# A minibinder interface on a Thermoplasmata NUDIX protein

A loop tryptophan is the most distinctive residue of this site on a NUDIX domain-containing protein from Thermoplasmata. An 82-residue minibinder approaches it with two helices and both terminal loops. All structures and binding effects described here come from computation, and none should be taken as an experimental result.

Target sequence: MRPFFTIDMEDYDDSDPVLYQPASRGIIWKNGKLALIRSVKYGYYKFPGGGVEEDETLIDALIREIREETGLEVIRTSIHEYGMSKRREKGIWDYVLDQDSYYYICDVSDKTYRQKLTKHEKEAKFILEYADPETAIEANERYLKRDHKVAIDRDTRVLRILAHEH

Starting binder sequence: DFLDGFTKEEKKLLKAFQFFLKFEKFLAKEEKKLEEEESSGGSGSGSSEPNPKFLAIIKKLKKIVLRYLQRLRRKMPDFFDQ

Modelled complex:
Amino acid sequence: MRPFFTIDMEDYDDSDPVLYQPASRGIIWKNGKLALIRSVKYGYYKFPGGGVEEDETLIDALIREIREETGLEVIRTSIHEYGMSKRREKGIWDYVLDQDSYYYICDVSDKTYRQKLTKHEKEAKFILEYADPETAIEANERYLKRDHKVAIDRDTRVLRILAHEH
Amino acid sequence: DFLDGFTKEEKKLLKAFQFFLKFEKFLAKEEKKLEEEESSGGSGSGSSEPNPKFLAIIKKLKKIVLRYLQRLRRKMPDFFDQ
């Protein structure tokens, strides 16, 4: 899978343990717009996706996370590799988070399911929204001025790549 | 409370993660200390507990703890992926 970029915050102690967290993220085009997660509370957009769980493949995590966050059903045979980003930063309680995010282009069926959000996601008021990359980039740039969250910076860089590739 | 709103099982997991993270850091310090003693000639005596065997135990235990930390974190990836 082609590497996009690395975000290394260099805010951690090199002697701290390194914990690896692979993640799968979906790029879903429908009617010329991206299926994204909007936080109504905070005003940012993210790609649907998340961390790979124990005993789970990247593809299984992709399908699960998209269904949980958006209610959309991914068509497994439509899944194509797009690219990946690397992220390294200080984790909670001082470990080194080493995360690779794998982005997949995929299609969804006409079936929909109710969201199954975590407590944090409910508090952030995650909803599915179809948006142009430019709309999501503008919202995220405003958000990042207030709170520089690495995960949103990462997805904004991927949105910029998509916008240029059209 | 920072852990407010987590289930009892989730709280147990997070507390275990905090504990074993501290333990890994302790083991890493002990490993470094023993490696420095070994490279500078160690204790150099026929003590009843040779440093090479103790260093090997520390290295093994550190690997086990790190693997366990990884498994704990992967059970709550959304929390740790913040």
């Amino acid at each position: 899978m082609r590497p996009f970029f690395t975000i290394d915050m260099e805010d951690y102690d090199d002697s701290d343990p390194v914990l690896y967290q692979p993640a799968s993220r979906g790029i879903i085009w429908k009617n010329g717009k991206l299926a994204l997660i909007r936080s109504v509370k905070y005003g940012y957009y993210k790609f649907p996706g998340g961390g790979v769980e124990e005993d789970e493949t990247l593809i299984d995590a992709l399908i699960r996370e998209i269904r949980e966050e958006t209610g959309l059903e991914v068509i497994r045979t439509s899944i194509h590799e797009y690219g990946m980003s690397k992220r390294r930063e200080k984790g909670i309680w001082d470990y080194v988070l080493d995360q690779d995010s794998y982005y997949y282009i995929c299609d969804v069926s006409d079936k929909t399911y109710r969201q199954k959000l975590t407590k944090h996601e409910k508090e952030a008021k995650f909803i599915l929204e179809y948006a142009d990359p430019e709309t999501a980039i503008e919202a995220n740039e405003r958000y990042l001025k207030r709170d520089h969250k690495v995960a949103i910076d990462r997805d904004t860089r991927v949105l910029r790549i998509l916008a240029h590739e059209h | 409370d920072f852990l407010d709103g987590f289930t009892k099982e989730e709280k147990k997991l997070l507390k275990a993660f905090q504990f074993f993270l501290k333990f890994e850091k302790f083991l890493a310090k002990e490993e470094k200390k023993l490696e420095e003693e070994e490279s500078s000639g160690g204790s150099g005596s026929g003590s009843s507990e040779p440093n090479p065997k103790f260093l090997a135990i520390i290295k093994k235990l550190k690997k086990i703890v790190l693997r366990y930390l990884q498994r704990l974190r992967r059970k709550m990836p959304d929390f740790f992926d913040q």

The tryptophan, W93, forms a nonpolar patch with the target's P17, L19, I92 and Y95, bordered by the acidic D16 and D94. Binder helix 1 lies across this patch, while helix 2 follows the target strand through L19, Y20 and Q21. Every mutation is in the binder, and each mutant is built from, and compared with, the best design so far.

## Helix 1 at the tryptophan loop

With L21D, predicted binding is far weaker. The original leucine in helix 1 packs against the target's P17, W93 and Y95, whereas the mutant cannot be placed reliably on the target. A charged carboxylate is probably costly among these rings, particularly with acidic residues nearby.

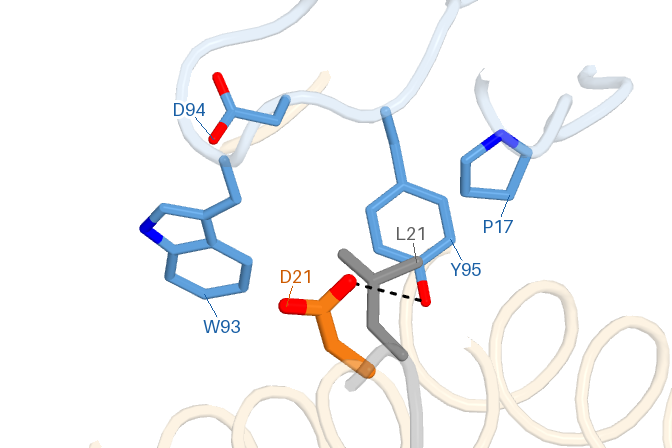
L21D beside target P17, W93, D94 and Y95, with the old side chain in gray, the new one in orange and target residues in blue. Dashes in these pictures mark polar contacts in a single prediction; only those that persist from model to model count as bonds in the text.

Combining L21I with L69I in helix 2 lowers predicted affinity. Binder I21 touches target P17 but no longer W93 or Y95, while I69 keeps the leucine's contact with target L19. Hydrogen bonds from binder K25 and R73 to the target backbone also disappear. Isoleucine branches close to the backbone and may fit less well, although the two mutations cannot be separated here.

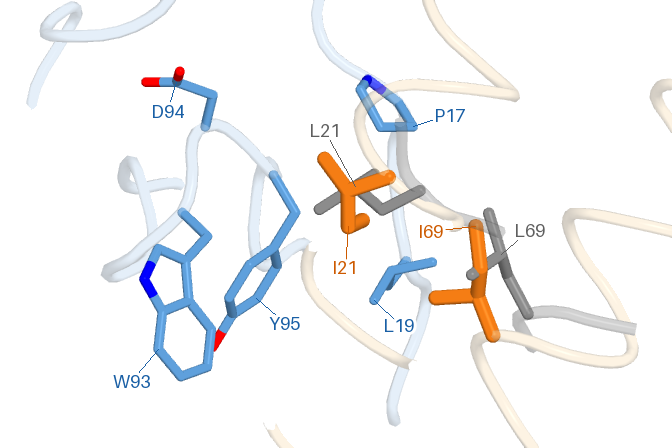
L21I and L69I with target P17, L19, W93, D94 and Y95.

L21Y is strongly disfavored by the calculation. No dependable binding arrangement emerges to replace the leucine's packing on target P17, W93 and Y95. The tyrosine ring may be too bulky for this space.

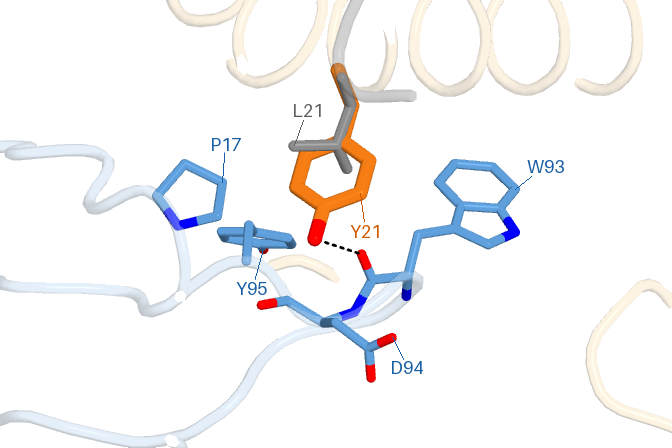
L21Y next to target P17, W93, D94 and Y95.

## Helix 2 and the C-terminal tail

R74Q leaves predicted affinity essentially unchanged. The arginine in helix 2 only grazes the target at Y20 to P22 and V52 to E54, and glutamine grazes just the latter stretch. Binder F80 gains contact with target W93. Despite the neighboring glutamates, the positive charge seems to contribute little in this design.

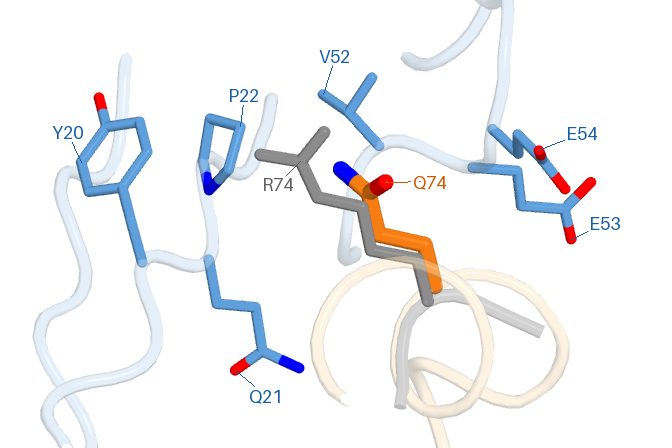
R74Q with target Y20, Q21, P22, V52, E53 and E54.

At the binder's C-terminus, Q82S has a neutral predicted effect. Serine still rests against target H120 but lacks the glutamine's hydrogen bonds to H120 and K149, and binder D81 loses its salt bridges to target R25 and R87. Polar contacts on a chain end may gain little over contact with water. The starting sequence remains the best design so far.

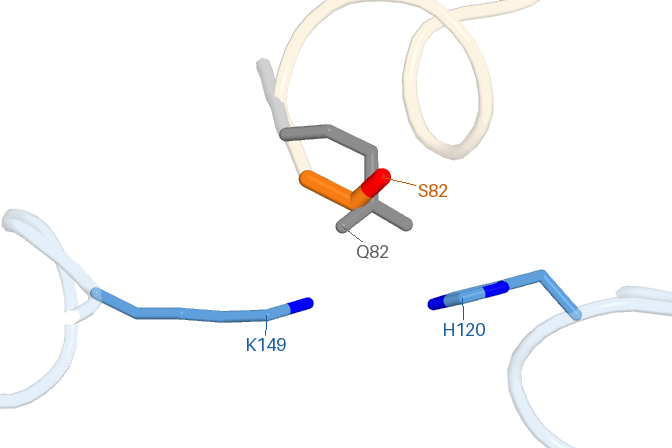
Q82S near target H120 and K149.

## Helix 1 and the N-terminal loop

The modelled interface improves with A28N. Alanine at this helix 1 position has no lasting contact with the target, while asparagine packs against target S15 and hydrogen bonds to its backbone. The binder also shifts, bringing its L21 against target D94 and its K25 against S15, while its F17 and Q18 leave W93. The amide plausibly anchors the helix to the loop, though the shift may also matter. A28N is carried forward.

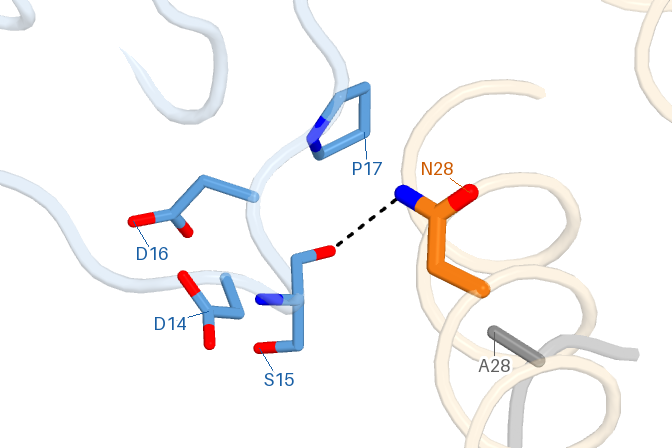
A28N alongside target D14, S15, D16 and P17.

For K25V in helix 1 together with F80V in the tail, predicted binding is weaker. The lysine forms a salt bridge with target D16 and packs on S15 and P17, but valine merely brushes D94. Binder F80 packs on target Y95, which V80 hardly reaches. The binder moves as well, and either shortened side chain could be responsible for the decline.

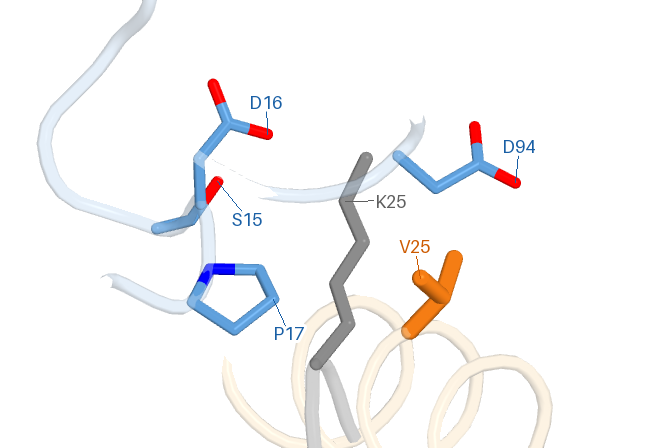
K25V with target S15, D16, P17 and D94.

The pair F6L and K29Q makes no appreciable difference to the modelled interface. F6, in the binder's N-terminal loop, has only a glancing contact with target K119, and leucine has no consistent partner. In helix 1, glutamine packs on target S15 as lysine does, suggesting that position 29 does not need a charge.

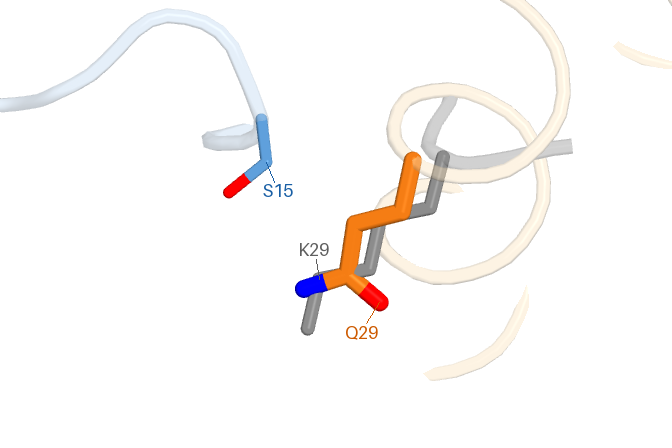
K29Q beside target S15.

Predicted affinity holds steady with F2L. The phenylalanine near the binder's N-terminus packs on target W93, whereas leucine makes no sustained contact. This aromatic contact therefore appears dispensable.

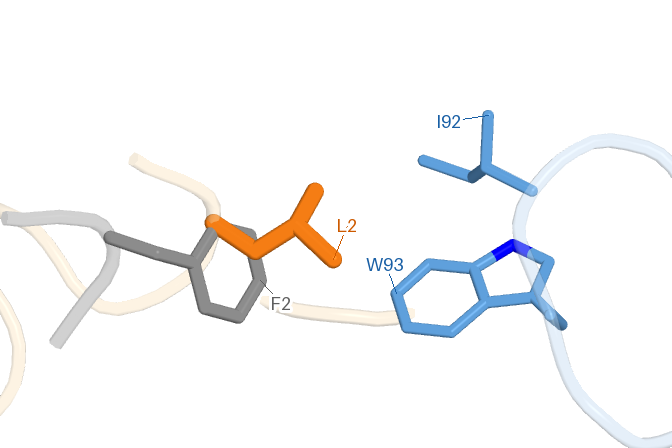
F2L near target I92 and W93.

G5H is neither favored nor disfavored by the calculation. The glycine backbone in the binder's N-terminal loop hydrogen bonds to target K119, which histidine only skims, and binder F2 comes away from target W93. The loop seems to tolerate such rearrangements.

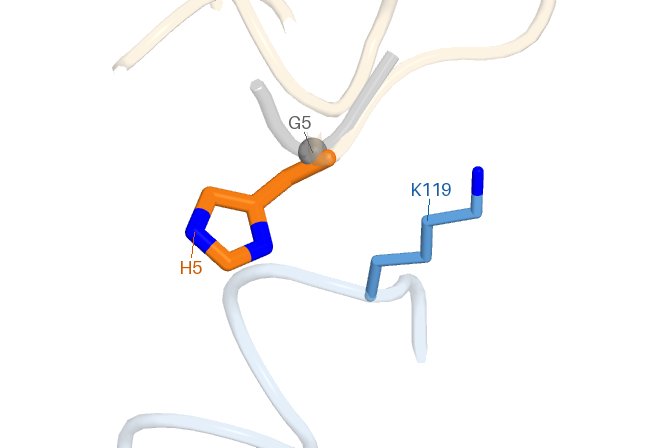
G5H with target K119.

With K25S, predicted affinity falls sharply. The mutant has no well-defined position on the target, and serine lacks the charge and length with which lysine pairs with target D16 and packs on S15 and P17. Since this mutation is made alone, it points to the lysine as an important anchor, even though the target's like-charged K90 is close.

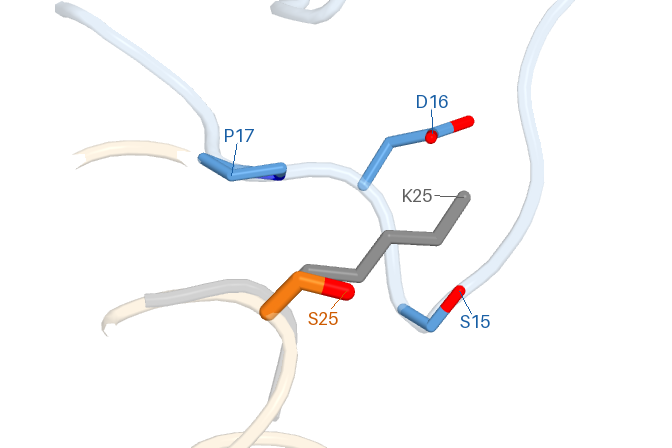
K25S, laid onto the earlier design's pose, with target S15, D16 and P17.

The predicted effect of L21M is negative. Methionine touches the same target residues as leucine, namely P17, D94 and Y95, so the contacts do not explain the loss. Its greater flexibility may be a cost. Taken with the other variants, this suggests that position 21 needs leucine's shape as well as its nonpolar character.

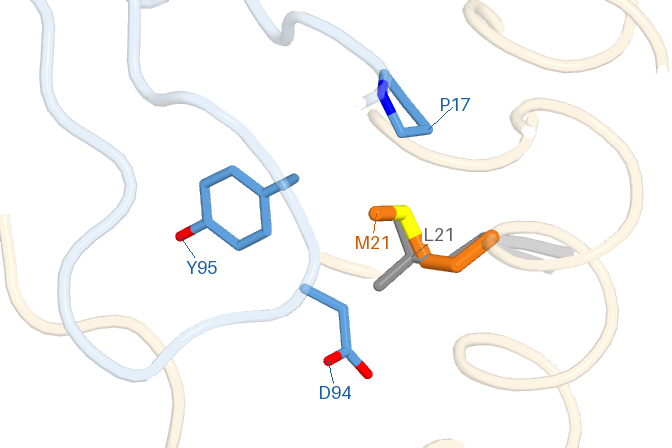
L21M against target P17, D94 and Y95.

## Helix 2 along the target strand

The modelled interface deteriorates with L69V. Valine retains the contact with target L19, but neighboring binder Q70 loses its packing on L19 and its hydrogen bond to the target's Y20 backbone. Binder F2 also leaves target W93. Valine, like the isoleucine tried here, is beta-branched and less suited to a helix than leucine, which may disturb how helix 2 meets the strand.

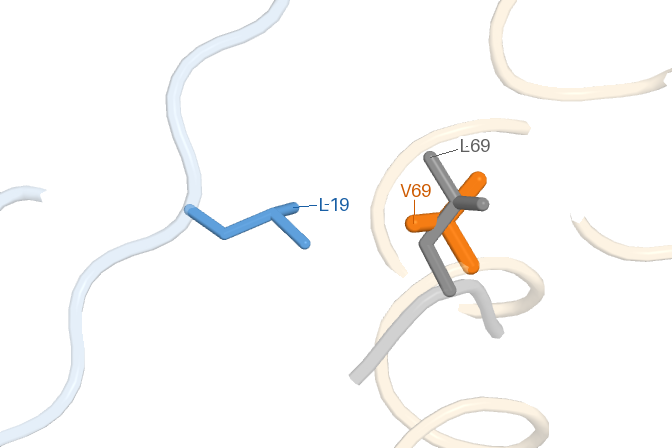
L69V next to target L19.

R71I produces no clear change in predicted binding. The arginine's salt bridge to target E54 disappears, and isoleucine finds no regular partner. Binder R73 gains a hydrogen bond to the target's Y20 backbone, while binder F2 loses contact with W93. The salt bridge is either worth little or offset by the new bond, and the A28N mutant remains the best design so far.

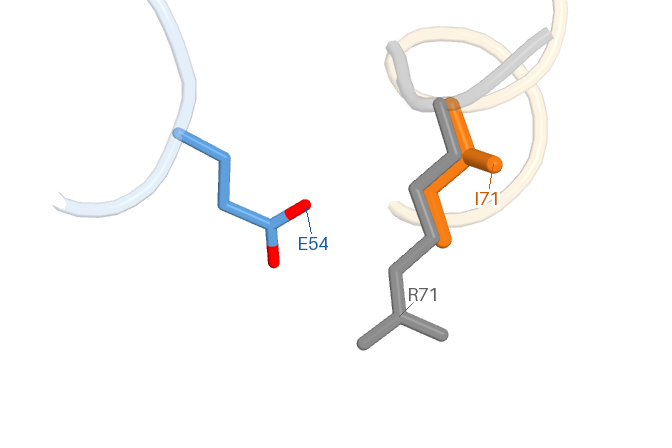
R71I with target E54.

Predicted affinity rises with R73F. In the best design so far, the arginine packs only on target Q21, whereas phenylalanine lies against L19, Y20, Q21, Y95 and L97. Binder F17 and Q18 also return to target W93, although F17 leaves Y95. This largely nonpolar surface probably suits an uncharged side chain better than a guanidinium group. R73F is retained alongside A28N.

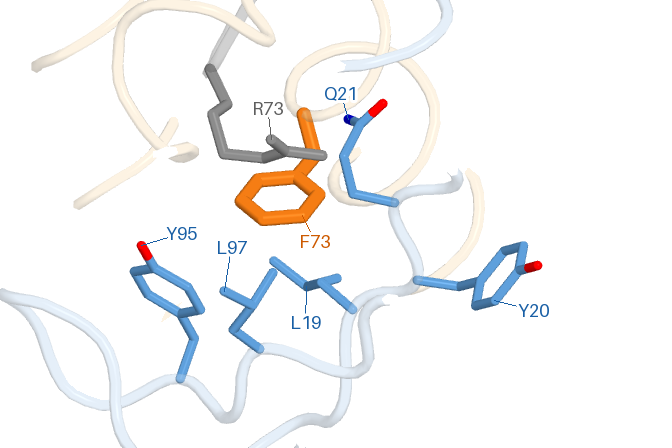
R73F among target L19, Y20, Q21, Y95 and L97.

K25Q combined with F73T is disfavored by the calculation. Glutamine hydrogen bonds to the backbone of target D94 but gives up the lysine's salt bridges to D16 and D94. Threonine makes only marginal contact with target L19, Y20 and Q21, and none with Y95 or L97. Binder N28 and K29 also lift away from target S15. Lost charge pairing and lost packing are both plausible causes.

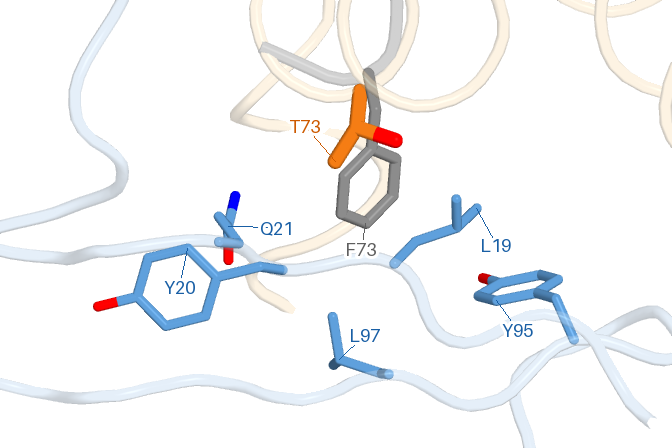
F73T with target L19, Y20, Q21, Y95 and L97.

When F2L and F73L are made together, predicted binding is stronger. Binder L2 keeps the contact with target I92 but not W93, and L73 packs on just L19 and Q21. Elsewhere, binder F17 gains contact with target Y95, L69 with L19, and R74 with E53. The smaller leucine may let helix 2 settle more closely. F2L was neutral in an earlier background, which hints at position 73, but neither mutation is isolated in this one. Both are kept.

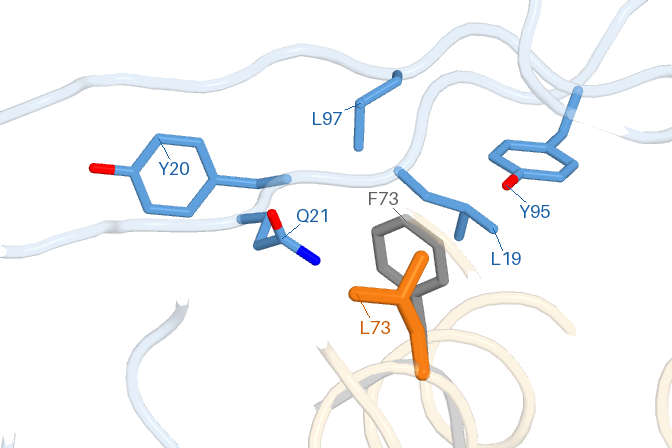
F73L beside target L19, Y20, Q21, Y95 and L97.

## What the site wants from a binder

The best design overall differs from the start by F2L, A28N and R73L. Its predicted binding is much stronger, and its interface is modelled with confidence.

Final binder sequence: DLLDGFTKEEKKLLKAFQFFLKFEKFLNKEEKKLEEEESSGGSGSGSSEPNPKFLAIIKKLKKIVLRYLQRLLRKMPDFFDQ

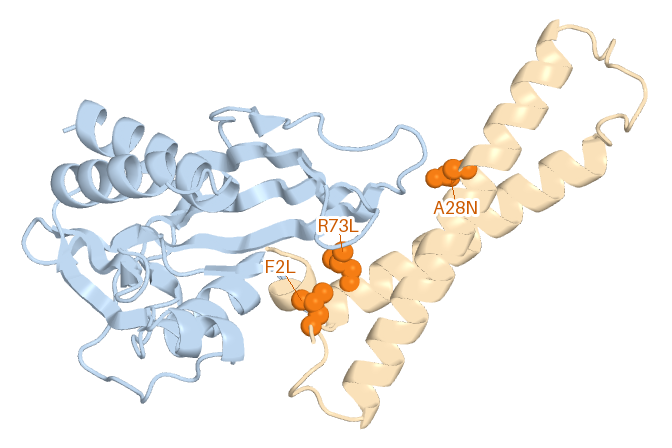
The final complex, with the target in pale blue, the binder in pale orange and side chains that differ from the start as orange spheres.

On helix 1, the predictions favor leucine at binder position 21, set among target P17, W93 and Y95. They favor lysine at 25, facing target D16 and D94, and asparagine at 28, reaching the backbone of target S15. On helix 2, they favor leucine at 69 against target L19 and a sizeable nonpolar residue at 73, with the leucine-containing design ahead of the phenylalanine one.

Binder L14, F17, Q18 and F79 also pack on target W93, but their individual contributions are untested. The replacements tried at binder positions 2, 5, 6, 29, 71, 74 and 82 are tolerated, even where a salt bridge or hydrogen bond is lost.

The predictions argue most strongly against aspartate or tyrosine at binder position 21 and serine at 25. Methionine at 21 and valine at 69 are also disfavored. Isoleucine at 21 or 69, valine or glutamine at 25, threonine at 73 and valine at 80 appear only in disfavored double mutants, so the case against each is less certain.